# A nanobody against a DUF1905 domain protein

A tryptophan on one of the target's loops marks the site studied here. Its broad indole ring shares the surface with other aromatic side chains, small polar residues and arginines. The target is a DUF1905 domain-containing protein from Actinomycetota, and the binder is a nanobody.

Target sequence: MDIVFDAELWVWDARRADTWTFVSLPADASDEISDLTEGSRPGFGSVRVRVRVGATTWTTSVFPDKARGCYVLPVKRAVREAEGLHPGDTTAVTLEVLTRPA

Starting nanobody: QVQLQESGGGLVQAGGSLRLSCAASGNSIKDYSMGWYRQAPGKEREFVAAIYDVGLPYYADSVKGRFTISRDNAKNTVYLQMNSLKPEDTAVYYCASEDGRYWGQGTQVTVSS

Folding the sequences together gives this model.
Amino acid sequence: MDIVFDAELWVWDARRADTWTFVSLPADASDEISDLTEGSRPGFGSVRVRVRVGATTWTTSVFPDKARGCYVLPVKRAVREAEGLHPGDTTAVTLEVLTRPA
Amino acid sequence: QVQLQESGGGLVQAGGSLRLSCAASGNSIKDYSMGWYRQAPGKEREFVAAIYDVGLPYYADSVKGRFTISRDNAKNTVYLQMNSLKPEDTAVYYCASEDGRYWGQGTQVTVSS
Repeated sequence: MDIVFDAELWVWDARRADTWTFVSLPADASDEISDLTEGSRPGFGSVRVRVRVGATTWTTSVFPDKARGCYVLPVKRAVREAEGLHPGDTTAVTLEVLTRPA
Repeated sequence: QVQLQESGGGLVQAGGSLRLSCAASGNSIKDYSMGWYRQAPGKEREFVAAIYDVGLPYYADSVKGRFTISRDNAKNTVYLQMNSLKPEDTAVYYCASEDGRYWGQGTQVTVSS
């Protein structure tokens, strides 16, 4: 099942030179992910996903962000460089939740 | 399959420091989020810190500012640097995978007043 949305790139902590760049998932996508993964105890409750942006596909996790009230998706430097993306840009994101077989 | 082994625990005076290590074997942990948990006698196990696959750390409020989680993917190892230790930090510390599927055996940390 694919979740598709447009999102703007933003920087996690502009005070740090080695900070991370993210996009935020819309509320409906975040709710769906939260429902699918209810009951996880360790860590933040992060969720494994396969992601496509432009021509680049990779696997990572989305993380809950209490301050934003949604999941956030890291966009690695290698992906940003390959796709010509910078903070403030908007990109289409296709996301598949990777769940364990029942 | 991943096996996790903690080390670095011990006895330390209040205000002191310890560095815990969690060595993983069997498979690489570079693409997984990893965490530290602790359990004091007679208490439920509690979350201490996590580090995401991309390296972003997260801390329980009780340890924020005193503990630092880090990872070295080349060594397949996660670390917990514990500074300004307090007697209430006394517990068995466990390394675990994000989903709770893999756990280490634990390492004892005892902080004397």

Every structure and every verdict on binding here is computed, and none is measured. Residues are numbered sequentially along each chain, without an antibody numbering scheme. Each design makes replacements in the current lead, initially the starting nanobody, and these carry forward only if the design takes over as lead.

## The polar contacts and their neighbors

We begin with D53F/E98L/R101E. Binder D53, in CDR2, forms a salt bridge with target R48 and a hydrogen bond to T60. In CDR3, E98 hydrogen-bonds to target S46, and R101 lies near the like-charged target R100. The variant is predicted to engage the target less strongly than the current lead, and it has no reliable pose. Losing both carboxylates may outweigh any relief of charge repulsion.

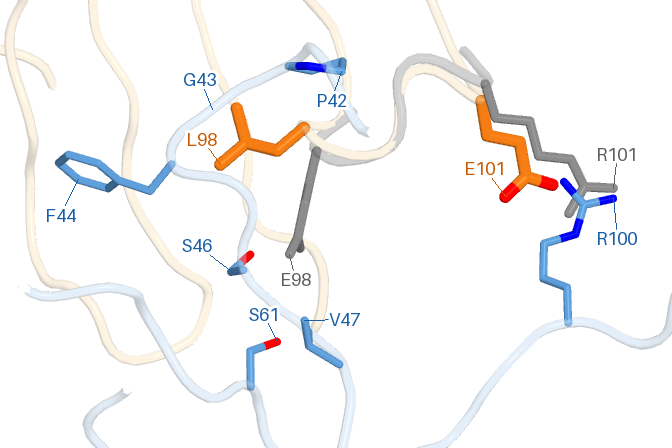
E98L and R101E near target S46 and R100, with the variant laid onto the earlier pose; old side chains are gray, new ones orange and target residues blue. Each close-up shows one of several predicted models, with close polar atoms joined by dashes; only those that persist from model to model count as bonds in the text.

In S33R/G55S/S97D, binder S33 of CDR1 only grazes target S61 and F63, G55 of CDR2 brushes target W20, and S97 has no steady partner. The predicted consequence is weakened binding. No trustworthy complex emerges, so crowding by the long arginine is only a guess.

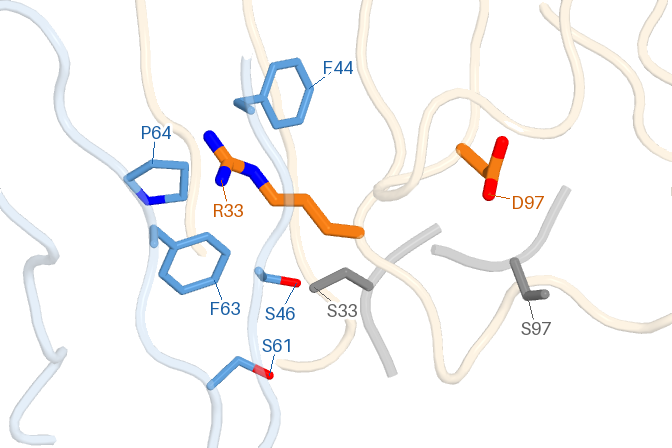
S33R and S97D, with target F44, S46, S61 and F63.

E98R changes only the binder glutamate that lies against target S46 and hydrogen-bonds to it. The short version: likely worse binding. The variant's placement is uncertain, but arginine cannot accept that hydrogen bond, and it adds positive charge near an arginine-bearing surface.

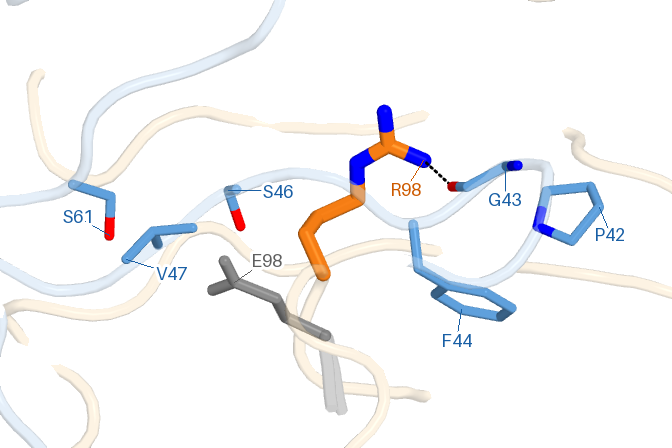
E98R beside target F44, S46 and V47.

G55A/S97H/R101E alters the binder's glycine at the edge of target W20, its noncontacting S97, and its arginine near target R100. Modelled engagement falls below the current lead's, with no dependable pose. Charge reversal looks sensible on paper, but any benefit could be hidden by its companions, for instance if CDR2 needs glycine's backbone freedom.

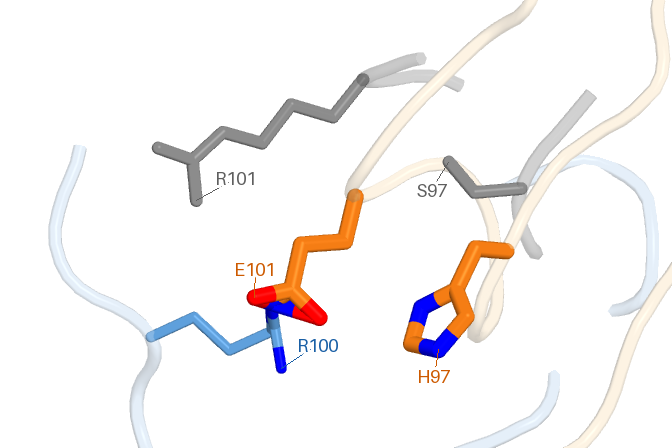
R101E and S97H, with target R100.

S33W puts the largest side chain where the binder's serine skims target S61 and F63. Weakened binding is the expected consequence, and the nanobody finds no convincing position. Light contact need not mean spare room: the indole may simply not fit.

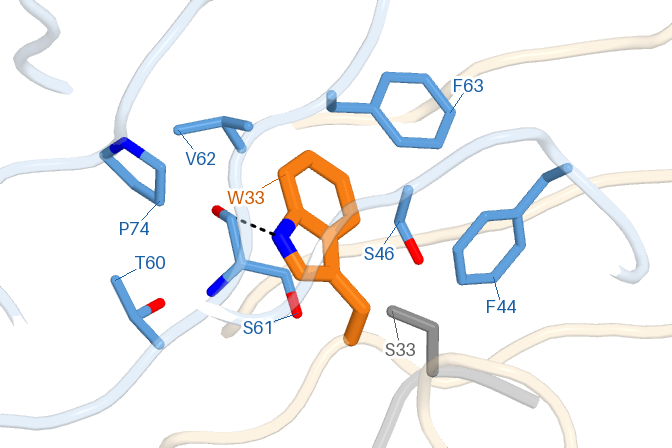
S33W among target F44, S46, S61 and F63.

## CDR2 and the aromatic surface

V54W enlarges a binder valine that rests against target W20 and P74 and hydrogen-bonds to W20 through its backbone. In short, binding is likely worse. The geometry is unresolved, though a bulky ring could plausibly push that backbone away from its partner.

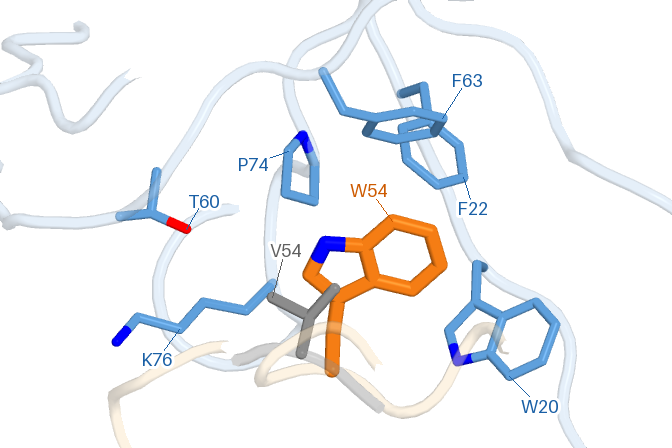
V54W near target W20, F63 and P74.

Y52K/E98D/R101A replaces the binder's tyrosine against target F44 and F63, shortens its glutamate at target S46, and trims its arginine near target R100. The variant is computed to bind less strongly than the current lead and lacks a credible pose. Lysine may suit the phenylalanines poorly, or aspartate may fall short of S46; this design cannot separate the two.

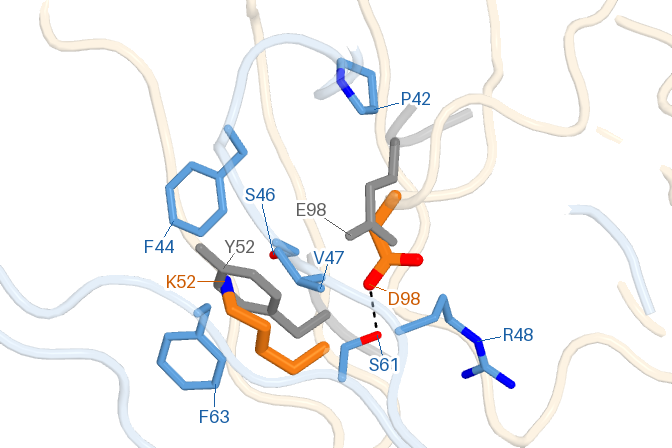
E98D and Y52K, with target F44, S46 and F63.

In G55I/D99G/R101F, binder G55 and D99 make only glancing contact with target W20 and P42, respectively, while binder R101 sits near target R100. The prediction is weakened binding, without a settled pose to explain it. Every design that replaces G55 has fared worse, but always with other replacements alongside.

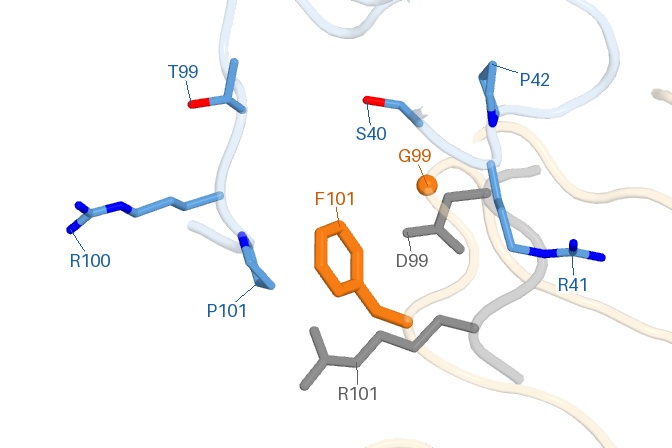
R101F and D99G near target P42, R100 and P101.

V54E introduces a charge at the binder valine lying against target W20 and P74. The likely result is worse binding, and the model cannot place the variant securely. Burying a carboxylate against nonpolar rings would be costly. Together with V54W, this suggests a preference for a compact hydrophobic residue.

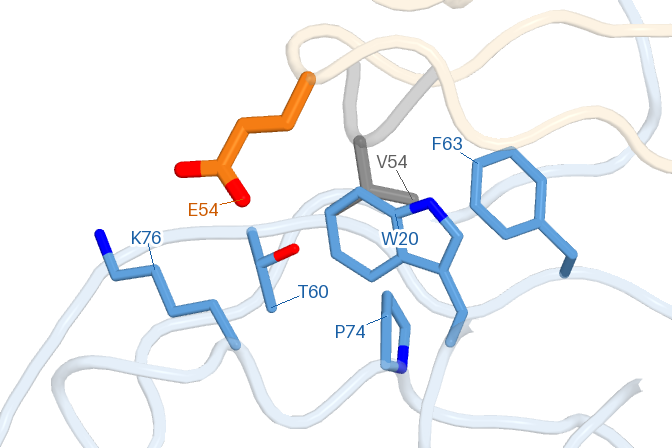
V54E beside target W20, P74 and K76.

L56I moves a branch in the binder leucine that contacts target W12 and W20. This variant is predicted to hold the target less strongly than the current lead, again with no reliable pose. The two residues are isomers, so shape is the probable issue: branching next to the backbone may hinder the reach toward the indoles.

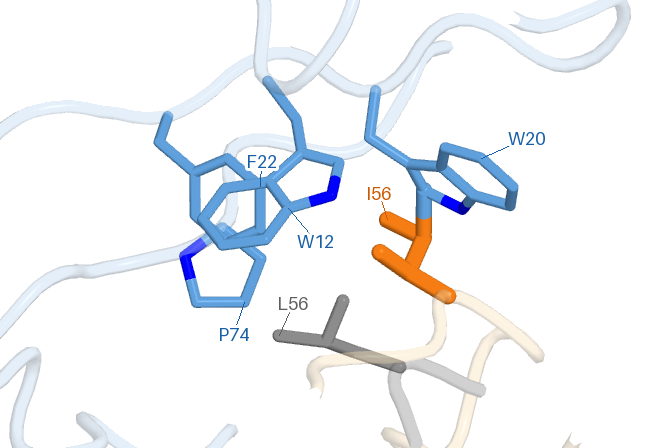
L56I, with target W12, W20 and F22.

Y52H puts a smaller ring in place of the binder tyrosine against target F44 and F63. The predicted consequence is strengthened binding, and this design becomes the current lead. H52 keeps the contact with F63, trades F44 for target P74, and hydrogen-bonds to the backbone of target S61. Imidazole probably fits well because it combines a flat, compact surface with polar nitrogens, a pairing lysine does not offer.

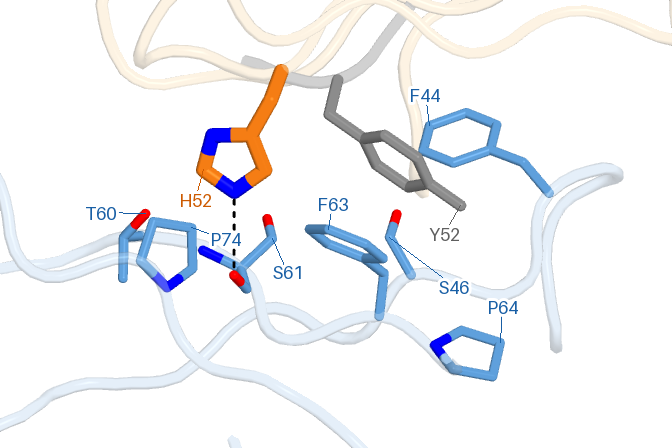
Y52H among target F44, S61, F63 and P74.

D53N/P57V/Y58H builds on that lead, in which binder D53 touches and hydrogen-bonds to target T60, P57 meets target W20, and Y58 lies against target F44. The short version: likely far worse binding. With no dependable pose, the lost charge, the loss of proline's rigidity and the smaller ring all remain suspects.

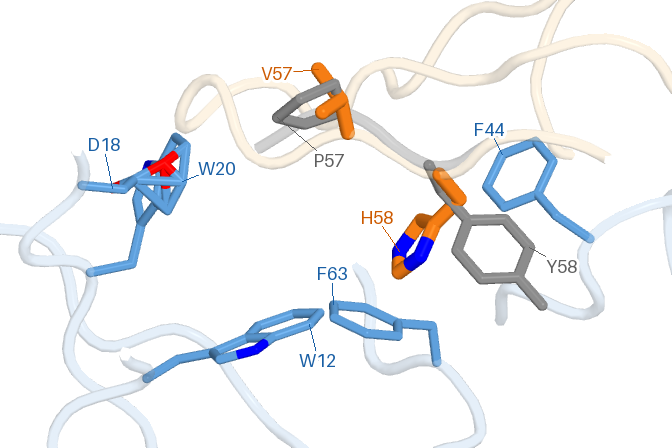
Y58H and P57V near target W20 and F44, with the variant laid onto the earlier pose.

## Across the tryptophans, F44 and R48

In Y32D/L56F/S97A, binder Y32 leans on target R48, L56 contacts target W12, W20 and F63, and S97 has no steady contact. The variant is predicted to engage the target more strongly than the current lead, and all three replacements carry forward. D32 forms a salt bridge with R48, while F56 keeps leucine's partners and adds target F22. A97 stays out of contact, and binder Y37 loses its hydrogen bond to the backbone of target G43. Charge pairing and broader aromatic contact are both plausible contributors, though neither is isolated.

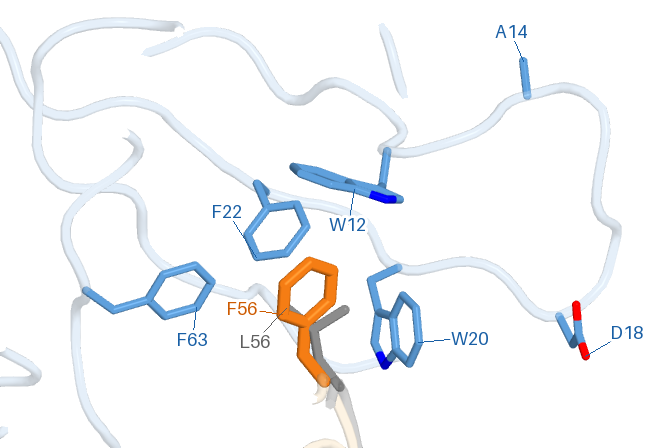
L56F among target W12, W20, F22 and F63.

A50F/F56Y/R101E changes binder A50, against target F44; binder F56, among target W12, W20, F22 and F63; and binder R101, here near target R48. The computed consequence is weakened binding. F50 touches F44 and target S46, Y56 keeps the same partners, and E101 rests against target R100 without a salt bridge. Binder E98 loses contact with F44. The contacts do not clearly explain the decline, although extra bulk at 50 or a hydroxyl among nonpolar rings could contribute.

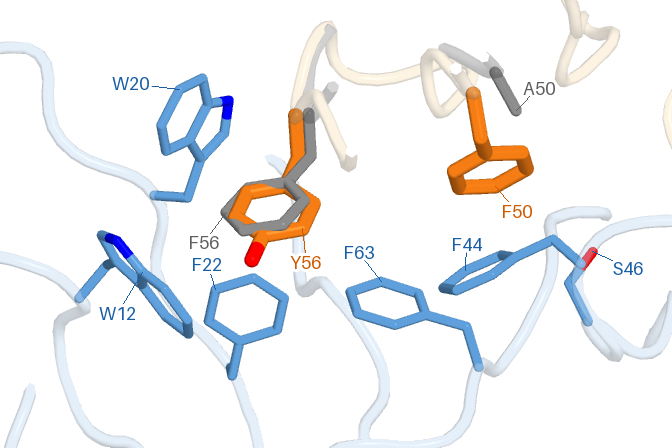
F56Y and A50F, with target W12, W20, F22, F44 and F63.

In A50V/Y58N/D99N, binder A50 contacts target F44, Y58 contacts target F44 and F63, and D99 just brushes target P42 and R48. In brief, binding is likely better, and this becomes the current lead. V50 stays against F44, while neither asparagine has a steady partner. Elsewhere, binder D31 gains contact with R48, including a backbone hydrogen bond, and binder S33 hydrogen-bonds to target S46. Binder Y37 loses touch with target G43, and H52 gives up target P74 and its bond to S61. The gain may come from a reseating of the interface that cannot be credited to any one replacement.

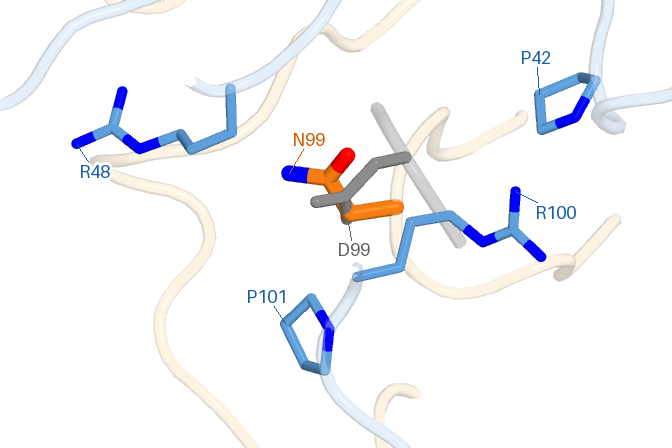
D99N, with target P42, R48, R100 and P101.

## CDR1 beside S46 and F44

S33T/G35R/P57Q alters binder S33, now hydrogen-bonded to target S46, along with G35 and P57, which lightly touch target F44 and W20, respectively. Predicted engagement is far weaker than the current lead's, and no credible pose is found. Threonine keeps a hydroxyl, so an arginine crowding F44 is a tempting explanation, but an untested one.

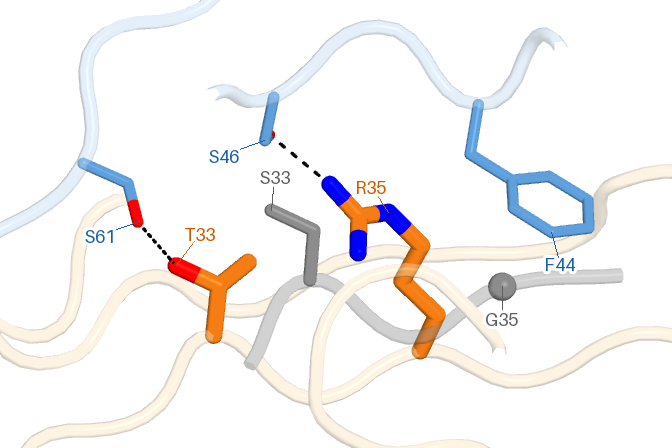
S33T and G35R near target F44, S46 and S61.

S33G/V50A/R101S shrinks the binder's serine bonded to target S46, its valine against target F44, and its arginine against target R100. The expected consequence is greatly weakened binding, with a shifted pose. G33 has no steady contact, A50 still meets F44, and S101 grazes target P101. Binder F47 gains contact with target G43, and H52 regains target P74 and its bond to S61. However, binder Y37 and A96 come away from F44, and D31 no longer rests against target R48. Losing the S46 bond and loosening the fit around F44 may together account for the decline.

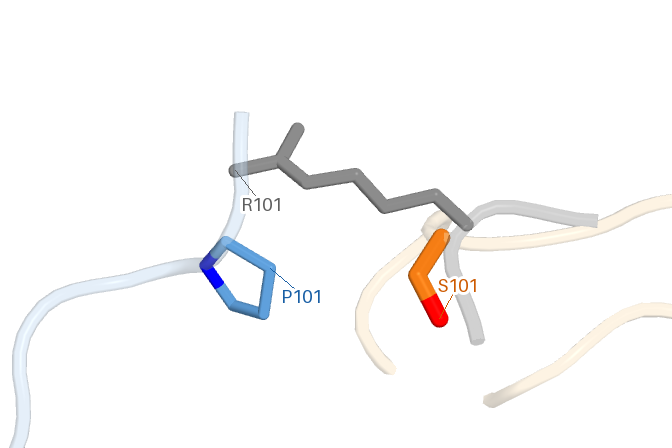
R101S near target P101, with the old binder laid onto the new pose.

## What the site asks of a binder

The best design overall carries Y32D/A50V/Y52H/L56F/Y58N/S97A/D99N. It is predicted to bind far better than the starting nanobody, though confidence in its modelled interface is only moderate.

Final nanobody: QVQLQESGGGLVQAGGSLRLSCAASGNSIKDDSMGWYRQAPGKEREFVAVIHDVGFPNYADSVKGRFTISRDNAKNTVYLQMNSLKPEDTAVYYCAAENGRYWGQGTQVTVSS

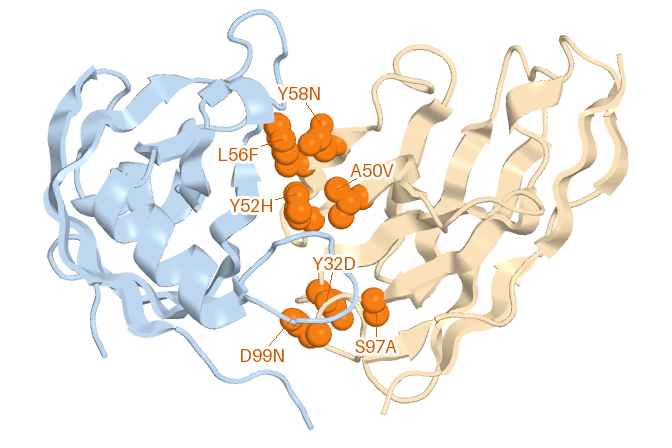
The whole final complex, with the target in pale blue, the binder in pale orange and the side chains that differ from the start as orange spheres.

The predictions favor closely fitted nonpolar contact with the target's aromatic residues. Binder F56 spans target W12, W20, F22 and F63, while compact V54 meets W20, F63 and P74 and keeps its backbone bond to W20. Histidine is preferred at binder position 52, against F63, even though its bond to S61 comes and goes. Target F44 is surrounded by binder Y37, F47, V50 and A96, with Y37 again bonded to the backbone of target G43.

On the polar side, the predictions favor acidic residues near target R48. In the final model, binder D31 and D53 make the salt bridges, with D53 also bonded to target S61, while the earlier bridge from D32 is not seen. A small hydroxyl-bearing residue, serine, suits binder position 33 beside target S46.

The clearest things to avoid, each predicted to weaken binding on its own, are tryptophan at binder position 33, tryptophan or glutamate at 54, isoleucine at 56 and arginine at 98. Binder G55, P57 and R101 are more tentatively worth keeping, since they change only in combinations. Although R101 sits against the like-charged target R100, no design that replaces it improves predicted binding.